Client: The target is a non-specific lipid-transfer protein from the IRL clade of legumes.

Target sequence: MKTVAASLMLLLLLVSSSDYEAMLDCKAVTAYLTPCLTYLTGMVETPRAFCCKGARNIVFDASKSMENKKMACNCIKTLAYIVKPRPENAIDLSNKCRIHFPFKISPNIDCSR

Starting nanobody, numbered sequentially: DVQLQASGGGSVQAGGSLRLSCVASQNINSFLQIGWYRQVPGSQRERVALILKGLNLYAGSVEGRFTISRDNAKNSIYLQMNNLKPEDSAVYYCRADLSGEYWGQGTQVTVSS

Here is the predicted structure of the unmutated complex.
């Protein structure tokens, strides 16, 4: 998986199987957080409404199982590496969207438990 | 080693337009992100416009007035700046992310009232 983290590029999903179904979850996580990019990068001071809706969807999906929670965490970690979010905005997303978002949107989060 | 060369700065009256150019030494599709930052003396550089995962993102203060674009054949990005305001006066930098952060030389934009 060492090169896969850089691979939001996805060497191409040509290959088959469950790895891509797990990466499809990252496609969903990325799609949910795409409206947040202007806020996370600090380009706007408040998240857009679709950002907060996407964050709620991630919380909902993550609550379904520990596997989903761990998957969402790893997807967010990879996305944060690419986006390089402003730390204060990443931390304050929960407050701005009035949700309990359980993931620190950071390339350094620990997803092991 | 990525080289970036920015140009197109100058002086205009408020309401005027300028177009910035940045030429990269390699294919711009290879970057994780690429875009424009600006800095006024005494402040940190701020993100102005960004191409990230195929999306064009803008700071709220410039949305609707500035347009980022790319020309892959020329390894170039552009920033079309319309309806310029005195607060848009800054040194503008182009920046690309790959394995590291790469900055172009600054180009001065001065908007007089």
């Amino acid at each position: 998986m060492k090169t896969v983290a850089a691979s939001l590029m996805l060497l191409l999903l040509l290959v088959s199987s469950s790895d891509y179904e797990a990466m499809l979850d990252c496609k969903a996580v990325t799609a949910y957080l795409t409206p947040c990019l202007t806020y996370l990068t600090g380009m706007v001071e408040t998240p857009r409404a679709f950002c907060c809706k996407g964050a709620r969807n991630i919380v909902f999906d993550a609550s379904k199982s520990m596997e989903n929670k761990k998957m969402a965490c790893n997807c967010i970690k990879t996305l944060a590496y690419i986006v390089k979010p402003r730390p204060e905005n990443a931390i304050d997303l929960s407050n701005k969207c009035r949700i309990h978002f359980p993931f620190k949107i950071s390339p350094n989060i620990d997803c092991s438990r | 080693d990525v080289q970036l060369q920015a140009s197109g700065g100058g002086s205009v009256q408020a309401g005027g337009s300028l177009r910035l150019s940045c030429v990269a030494s390699q294919n711009i599709n290879s970057f994780l992100q690429i875009g424009w930052y600006r800095q006024v003396p005494g402040s940190q550089r701020e993100r102005v416009a960004l191409i990230l995962k195929g999306l064009n993102l803008y700071a709220g203060s410039v949305e609707g007035r500035f347009t980022i674009s790319r020309d892959n054949a020329k390894n170039s990005i552009y920033l079309q700046m319309n309806n310029l305001k005195p607060e848009d006066s800054a040194v503008y930098y182009c920046r690309a992310d790959l394995s590291g952060e790469y900055w172009g030389q600054g180009t001065q934009v001065t908007v007089s009232s």

Consultant: All structures and binding changes discussed here are computed predictions, not measurements.

Client: The first mutant is L55W/L57W, in the binder's CDR2. L55 grazes target T34 and L37, while L57 rests against target L37, T38 and M43. Is it a tighter or a looser binder than the start?

Consultant: Far looser, by prediction. No reliable binding arrangement emerges. Two tryptophans may be too bulky for this surface, though either could be responsible.

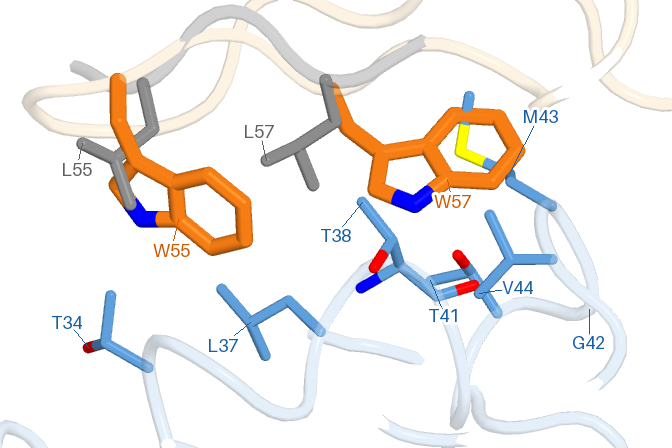
L55W/L57W overlaid on the earlier pose near target T34, L37, T38 and M43, with old side chains gray, new ones orange and target residues blue. The close-ups each come from a single predicted structure, whose polar contacts are dashed; the description keeps to bonds found in a majority of the models.

Client: How does binding shift, if at all, with Y58W/R95Y? Binder Y58 in CDR2 brushes target T38 and M43, and R95 in CDR3 lies near target K84.

Consultant: Predicted binding shifts sharply downward, and the complex becomes uncertain. Removing a positive charge beside a lysine should ease repulsion, but any such benefit is not enough in this pair.

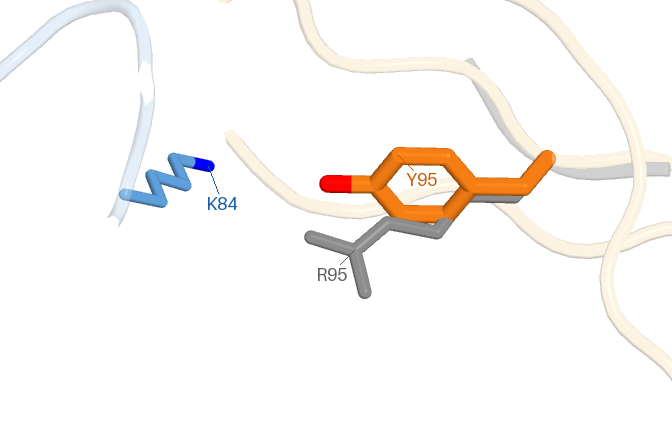
R95Y overlaid on the earlier pose beside target K84.

Client: A59M changes a CDR2 alanine that just reaches target M43. Which describes this mutant, stronger or weaker?

Consultant: A stronger predicted binder. M59 settles against target M43, and binder L52 gains contact with target I82. The longer, flexible side chain probably covers more nonpolar surface. This becomes the parent sequence, on which the next edits are made.

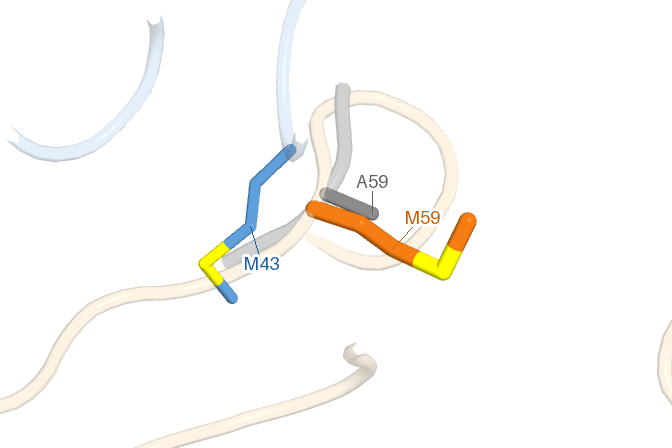
A59M beside target M43.

Client: Does binding survive L52I/L55V intact? In CDR2, L52 lies against target I82 and V83, and L55 skims target T34 and L37.

Consultant: Yes, and it is predicted to improve. I52 keeps only the V83 contact, while V55 now sits snugly against T34. Side chains that branch close to the backbone may fit better here, although neither edit can be credited alone. Both join the parent sequence.

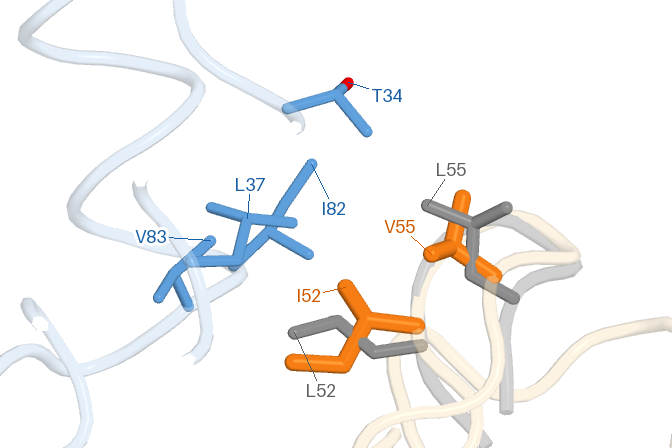
L52I/L55V with target T34, L37, I82 and V83.

Client: Binder I52 contacts target V83. Relative to the parent sequence, is I52F tighter or looser?

Consultant: Much looser in the prediction. The ring reaches target T30, L37, L79, I82 and V83, but its neighbours are disturbed. Binder Q33 loses a hydrogen bond to the target V83 backbone, binder R47 trades its backbone bond at target T41 for one at V83, and binder L32 leaves target Y81. The extra bulk plausibly displaces more useful contacts than it adds.

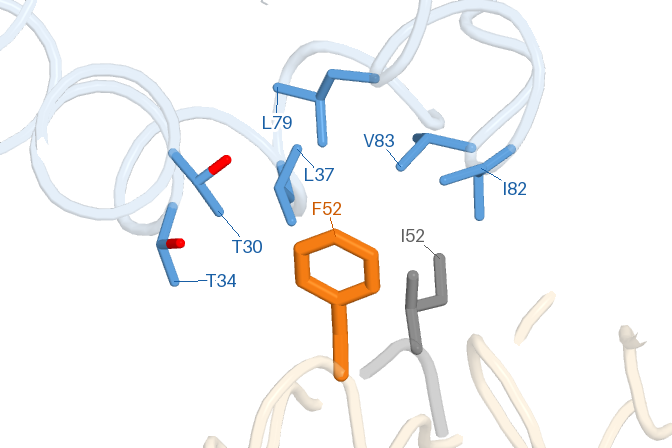
I52F among target T30, L37, L79, I82 and V83.

Client: Which way, if any, does Y58F/R95N move binding? Binder Y58 lightly meets target T38, M43 and V44, and R95 is near target K84.

Consultant: Steeply downward, as modelled. F58 still brushes T38 and M43, but N95 finds no lasting partner. Binder L32 again loses target Y81, and binder Q33 its bond to target V83. The tyrosine hydroxyl or the arginine may help support the binding loops.

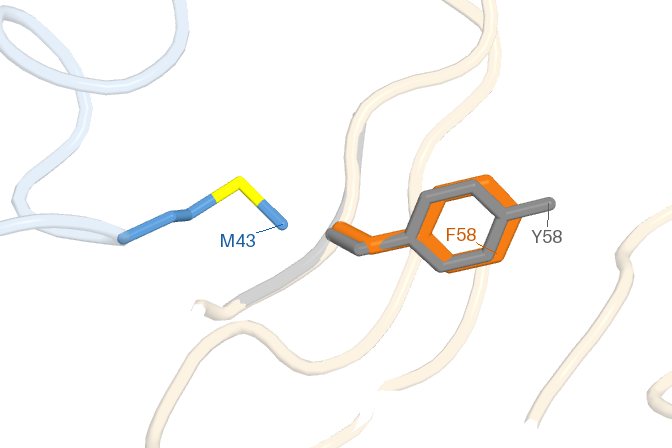
Y58F beside target M43.

Client: L50 in CDR2 presses against target M43. Is L50A a stronger or a weaker binder?

Consultant: A far weaker one, computationally, with no dependable placement on the target. Alanine is probably too short to supply the nonpolar contact that leucine offers the methionine.

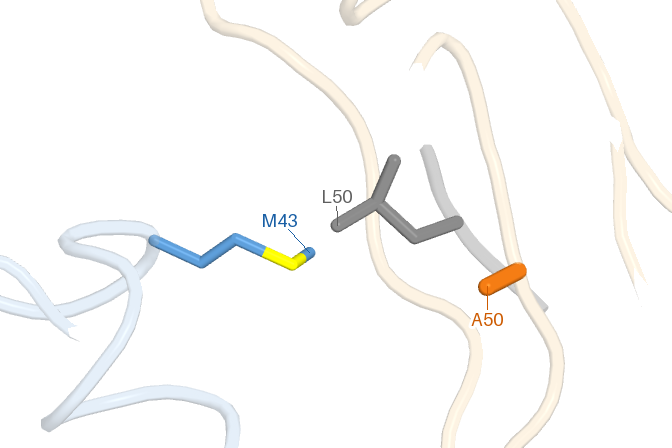
L50A beside target M43.

Client: Does binding hold with L50E/V55T? Binder L50 contacts target M43, and binder V55 contacts target T34.

Consultant: No, it is expected to weaken greatly, and no clear complex forms. Burying a charge against methionine is the likelier cost, but the more polar threonine could contribute.

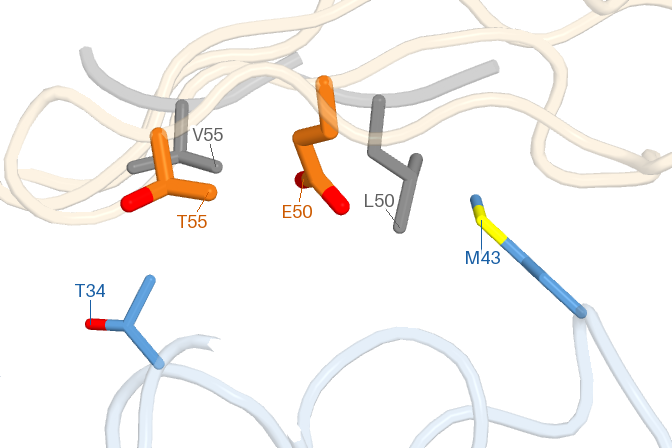
L50E/V55T with target T34 and M43.

Client: Q33 in CDR1 hydrogen-bonds to the backbone of target I82 and V83. Does Q33N bind more tightly or more loosely?

Consultant: More tightly, the prediction says. N33 keeps those bonds, although binder L32 loses target Y81. A shorter amide may make the same bonds while giving up less freedom of movement. Q33N is carried into the parent sequence.

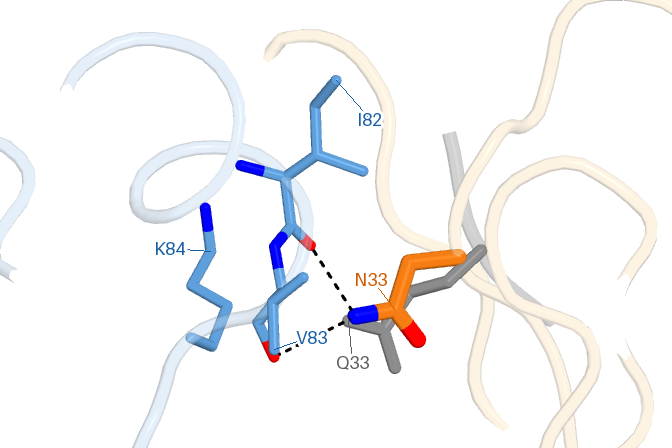
Q33N with target I82, V83 and K84.

Client: D97 in CDR3 forms a salt bridge with target K84. Can you tell me how binding shifts with D97E?

Consultant: Predicted binding doesn't shift appreciably. E97 makes the same bridge, presumably because the flexible lysine accommodates either length of acid. The parent sequence keeps D97.

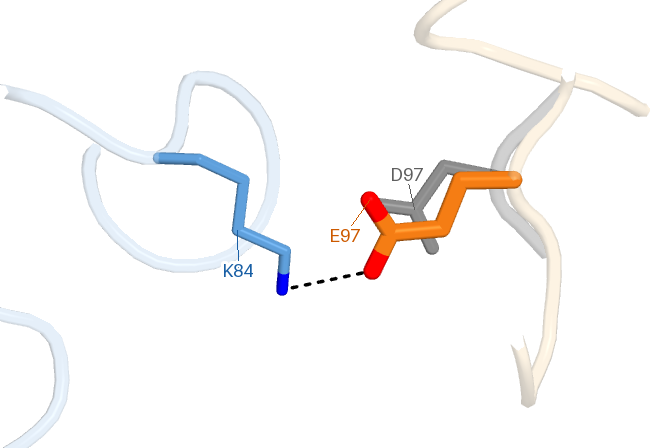
D97E beside target K84.

Client: L32 in CDR1 leans on target I82. Is L32Y stronger or weaker than the parent sequence?

Consultant: Much weaker, as computed. Y32 still contacts I82, and binder E101 even gains a salt bridge with target K84, so the contacts don't explain the loss.

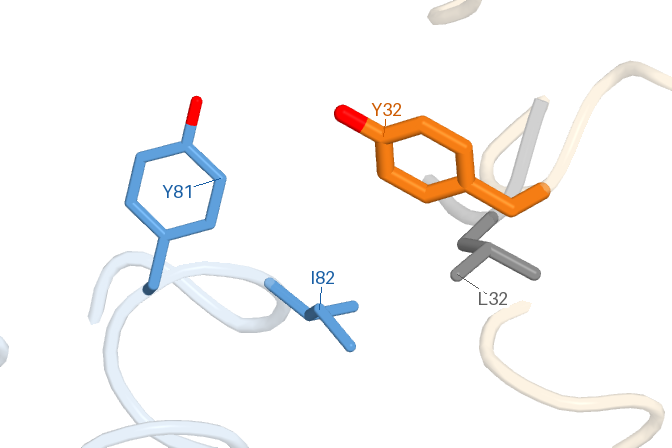
L32Y with target Y81 and I82.

Client: Does binding come through L50F intact, given that binder L50 sits against target M43?

Consultant: No, predicted binding weakens severely. Despite its size, F50 makes only glancing contact with M43. Taken with the alanine and glutamate mutants, this suggests that the site needs leucine's shape as well as its nonpolar character.

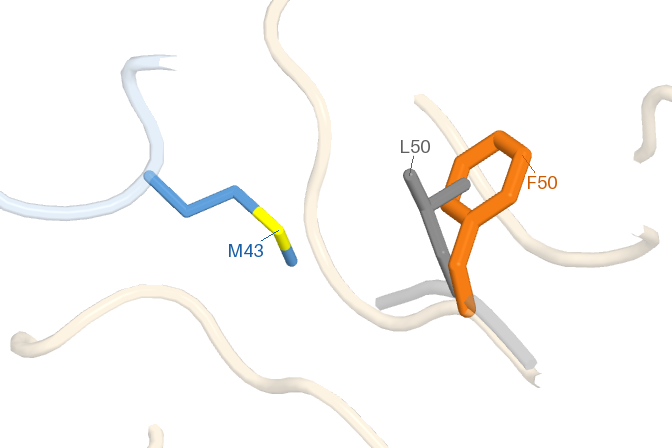
L50F beside target M43.

Client: In CDR2, I52 contacts target V83 and K53 lies along target I82. Is I52V/K53P tighter or looser?

Consultant: Neither; predicted affinity roughly matches the parent sequence, which stays as it is. V52 only just reaches V83, while P53 maintains the I82 contact. Position 53 may contribute through its carbon atoms more than its charge, though the edits could also offset each other.

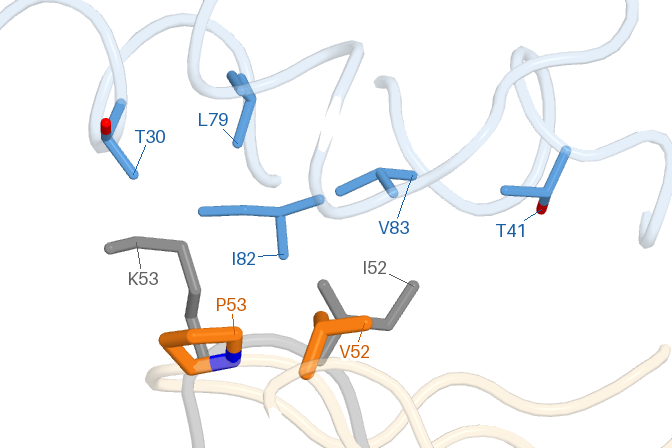
I52V/K53P near target I82 and V83.

Client: What happens to binding with L57V/Y58Q? Binder L57 nestles against target L37, T38 and M43, and binder Y58 grazes target T38, M43 and V44.

Consultant: It drops a long way in the prediction, leaving no trustworthy bound structure. Shortening the leucine and removing the aromatic ring may strip support from around M43, but their effects can't be separated.

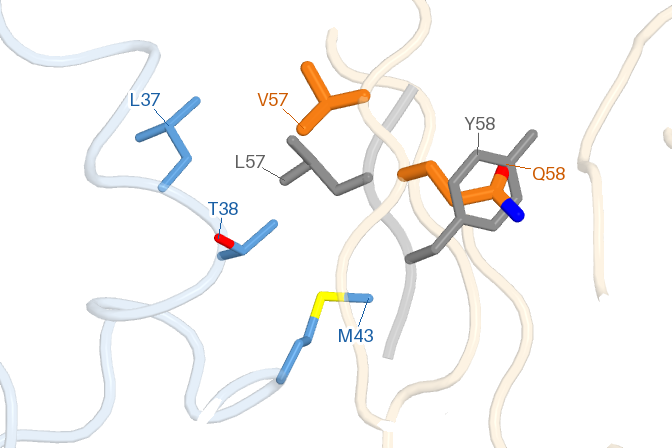
L57V/Y58Q overlaid on the earlier pose near target L37, T38 and M43.

Client: I52E changes the binder residue resting on target V83. Stronger or weaker?

Consultant: Far weaker, as modelled, and the binder finds no settled position. Glutamate would probably have to shed water against a nonpolar patch with nothing to balance its charge.

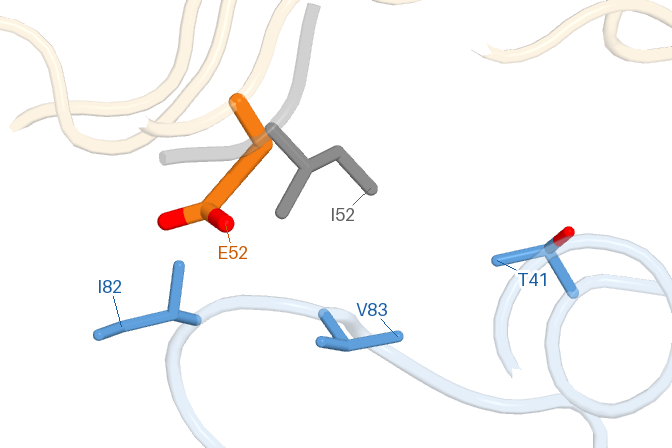
I52E overlaid on the earlier pose near target T41, I82 and V83.

Client: Does binding survive L32P/Y58P? Binder L32 contacts target I82, and binder Y58 skims target T38, M43 and V44.

Consultant: No, it is predicted to fall heavily, with no convincing complex. Proline restricts the backbone and removes its hydrogen-bond donor, so either edit could distort the binding surface.

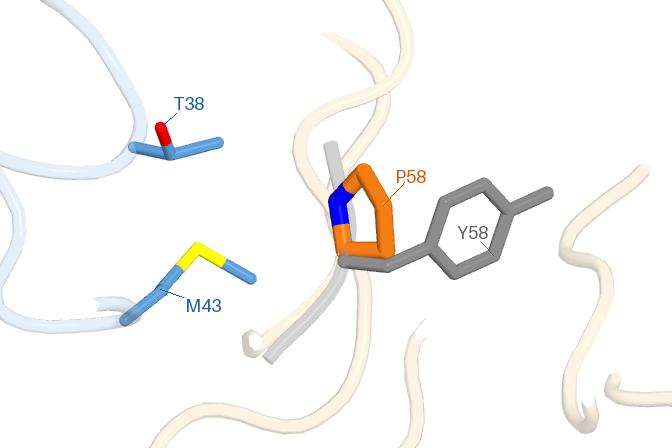
Y58P overlaid on the earlier pose near target T38 and M43.

Client: Is L32Y/L57V tighter or looser? Binder L32 meets target I82, and binder L57 meets target L37, T38 and M43.

Consultant: Much looser, by prediction. Both new residues keep the same partners, so the contacts offer no explanation. L32Y alone already carries a large penalty, which leaves the effect of L57V unknown.

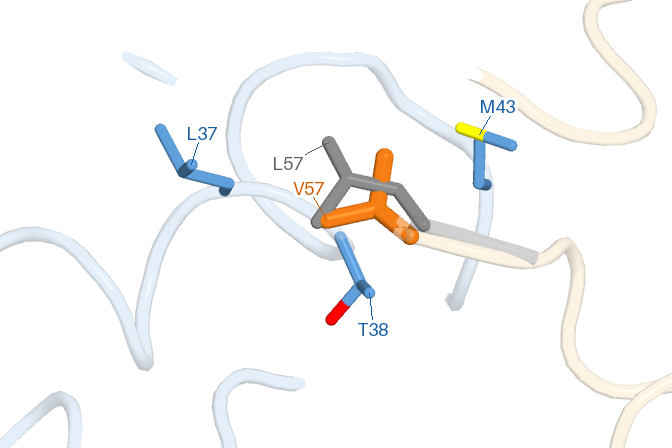
L57V with target L37, T38 and M43.

Client: How does binding shift with K53G/M59A? Binder K53 lies against target I82, while M59 in this parent sequence only brushes target M43.

Consultant: It shifts downward in the prediction. G53 has no stable contact with the target, and A59 still brushes M43. Losing the I82 contact is a plausible cause, but this mutant also undoes the helpful A59M edit.

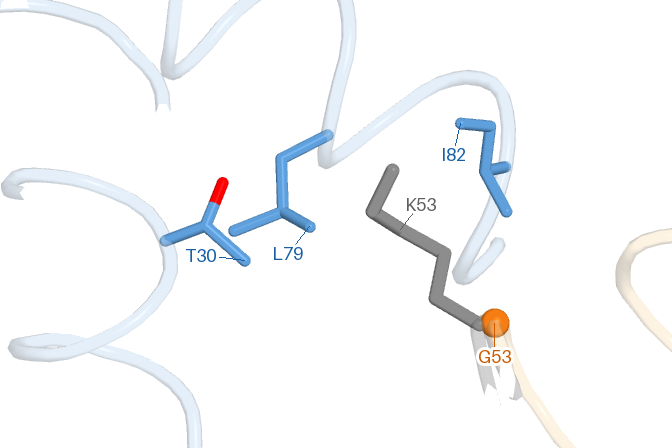
K53G near target T30, L79 and I82.

Client: Which design comes out best overall?

Consultant: The one carrying Q33N/L52I/L55V/A59M. It is predicted to bind far better than the start, with a confidently modelled interface.

Its sequence: DVQLQASGGGSVQAGGSLRLSCVASQNINSFLNIGWYRQVPGSQRERVALIIKGVNLYMGSVEGRFTISRDNAKNSIYLQMNNLKPEDSAVYYCRADLSGEYWGQGTQVTVSS

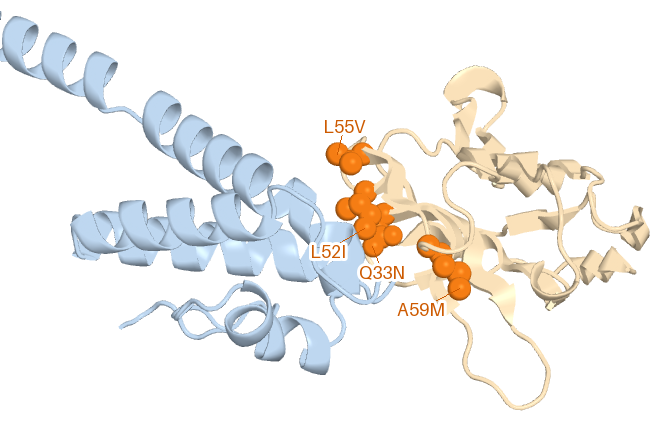
The whole final complex, with the target pale blue, the binder pale orange and side chains that differ from the start as orange spheres.

Client: What does this target want from a binder?

Consultant: The predictions favor medium-sized, nonaromatic side chains on two largely nonpolar patches. Around target T34, L37, T38 and M43, these are binder L50, V55 and L57, with M59 at the edge. At target I82 and V83, they are binder L32 and I52, plus a side chain at 53 that can reach I82.

Polar contacts frame that packing. Binder N33, favored over glutamine, bonds to the backbone of target I82 and V83. Binder R47 bonds to the backbone of target T41 and K84, and binder G60 pairs backbone to backbone with target M43. Binder E63 forms a salt bridge with target R48, and either acid at binder 97 serves target K84.

The predictions disfavor aromatic rings at binder 32, 50 and 52, alanine at 50, and acids against the nonpolar patches. Binder L57, Y58 and R95 are safest left alone, although that evidence comes only from paired edits. Overall, modest changes of shape that preserve the hydrogen bonds to the target's backbone are favored over large rings, even ones that touch more of the target.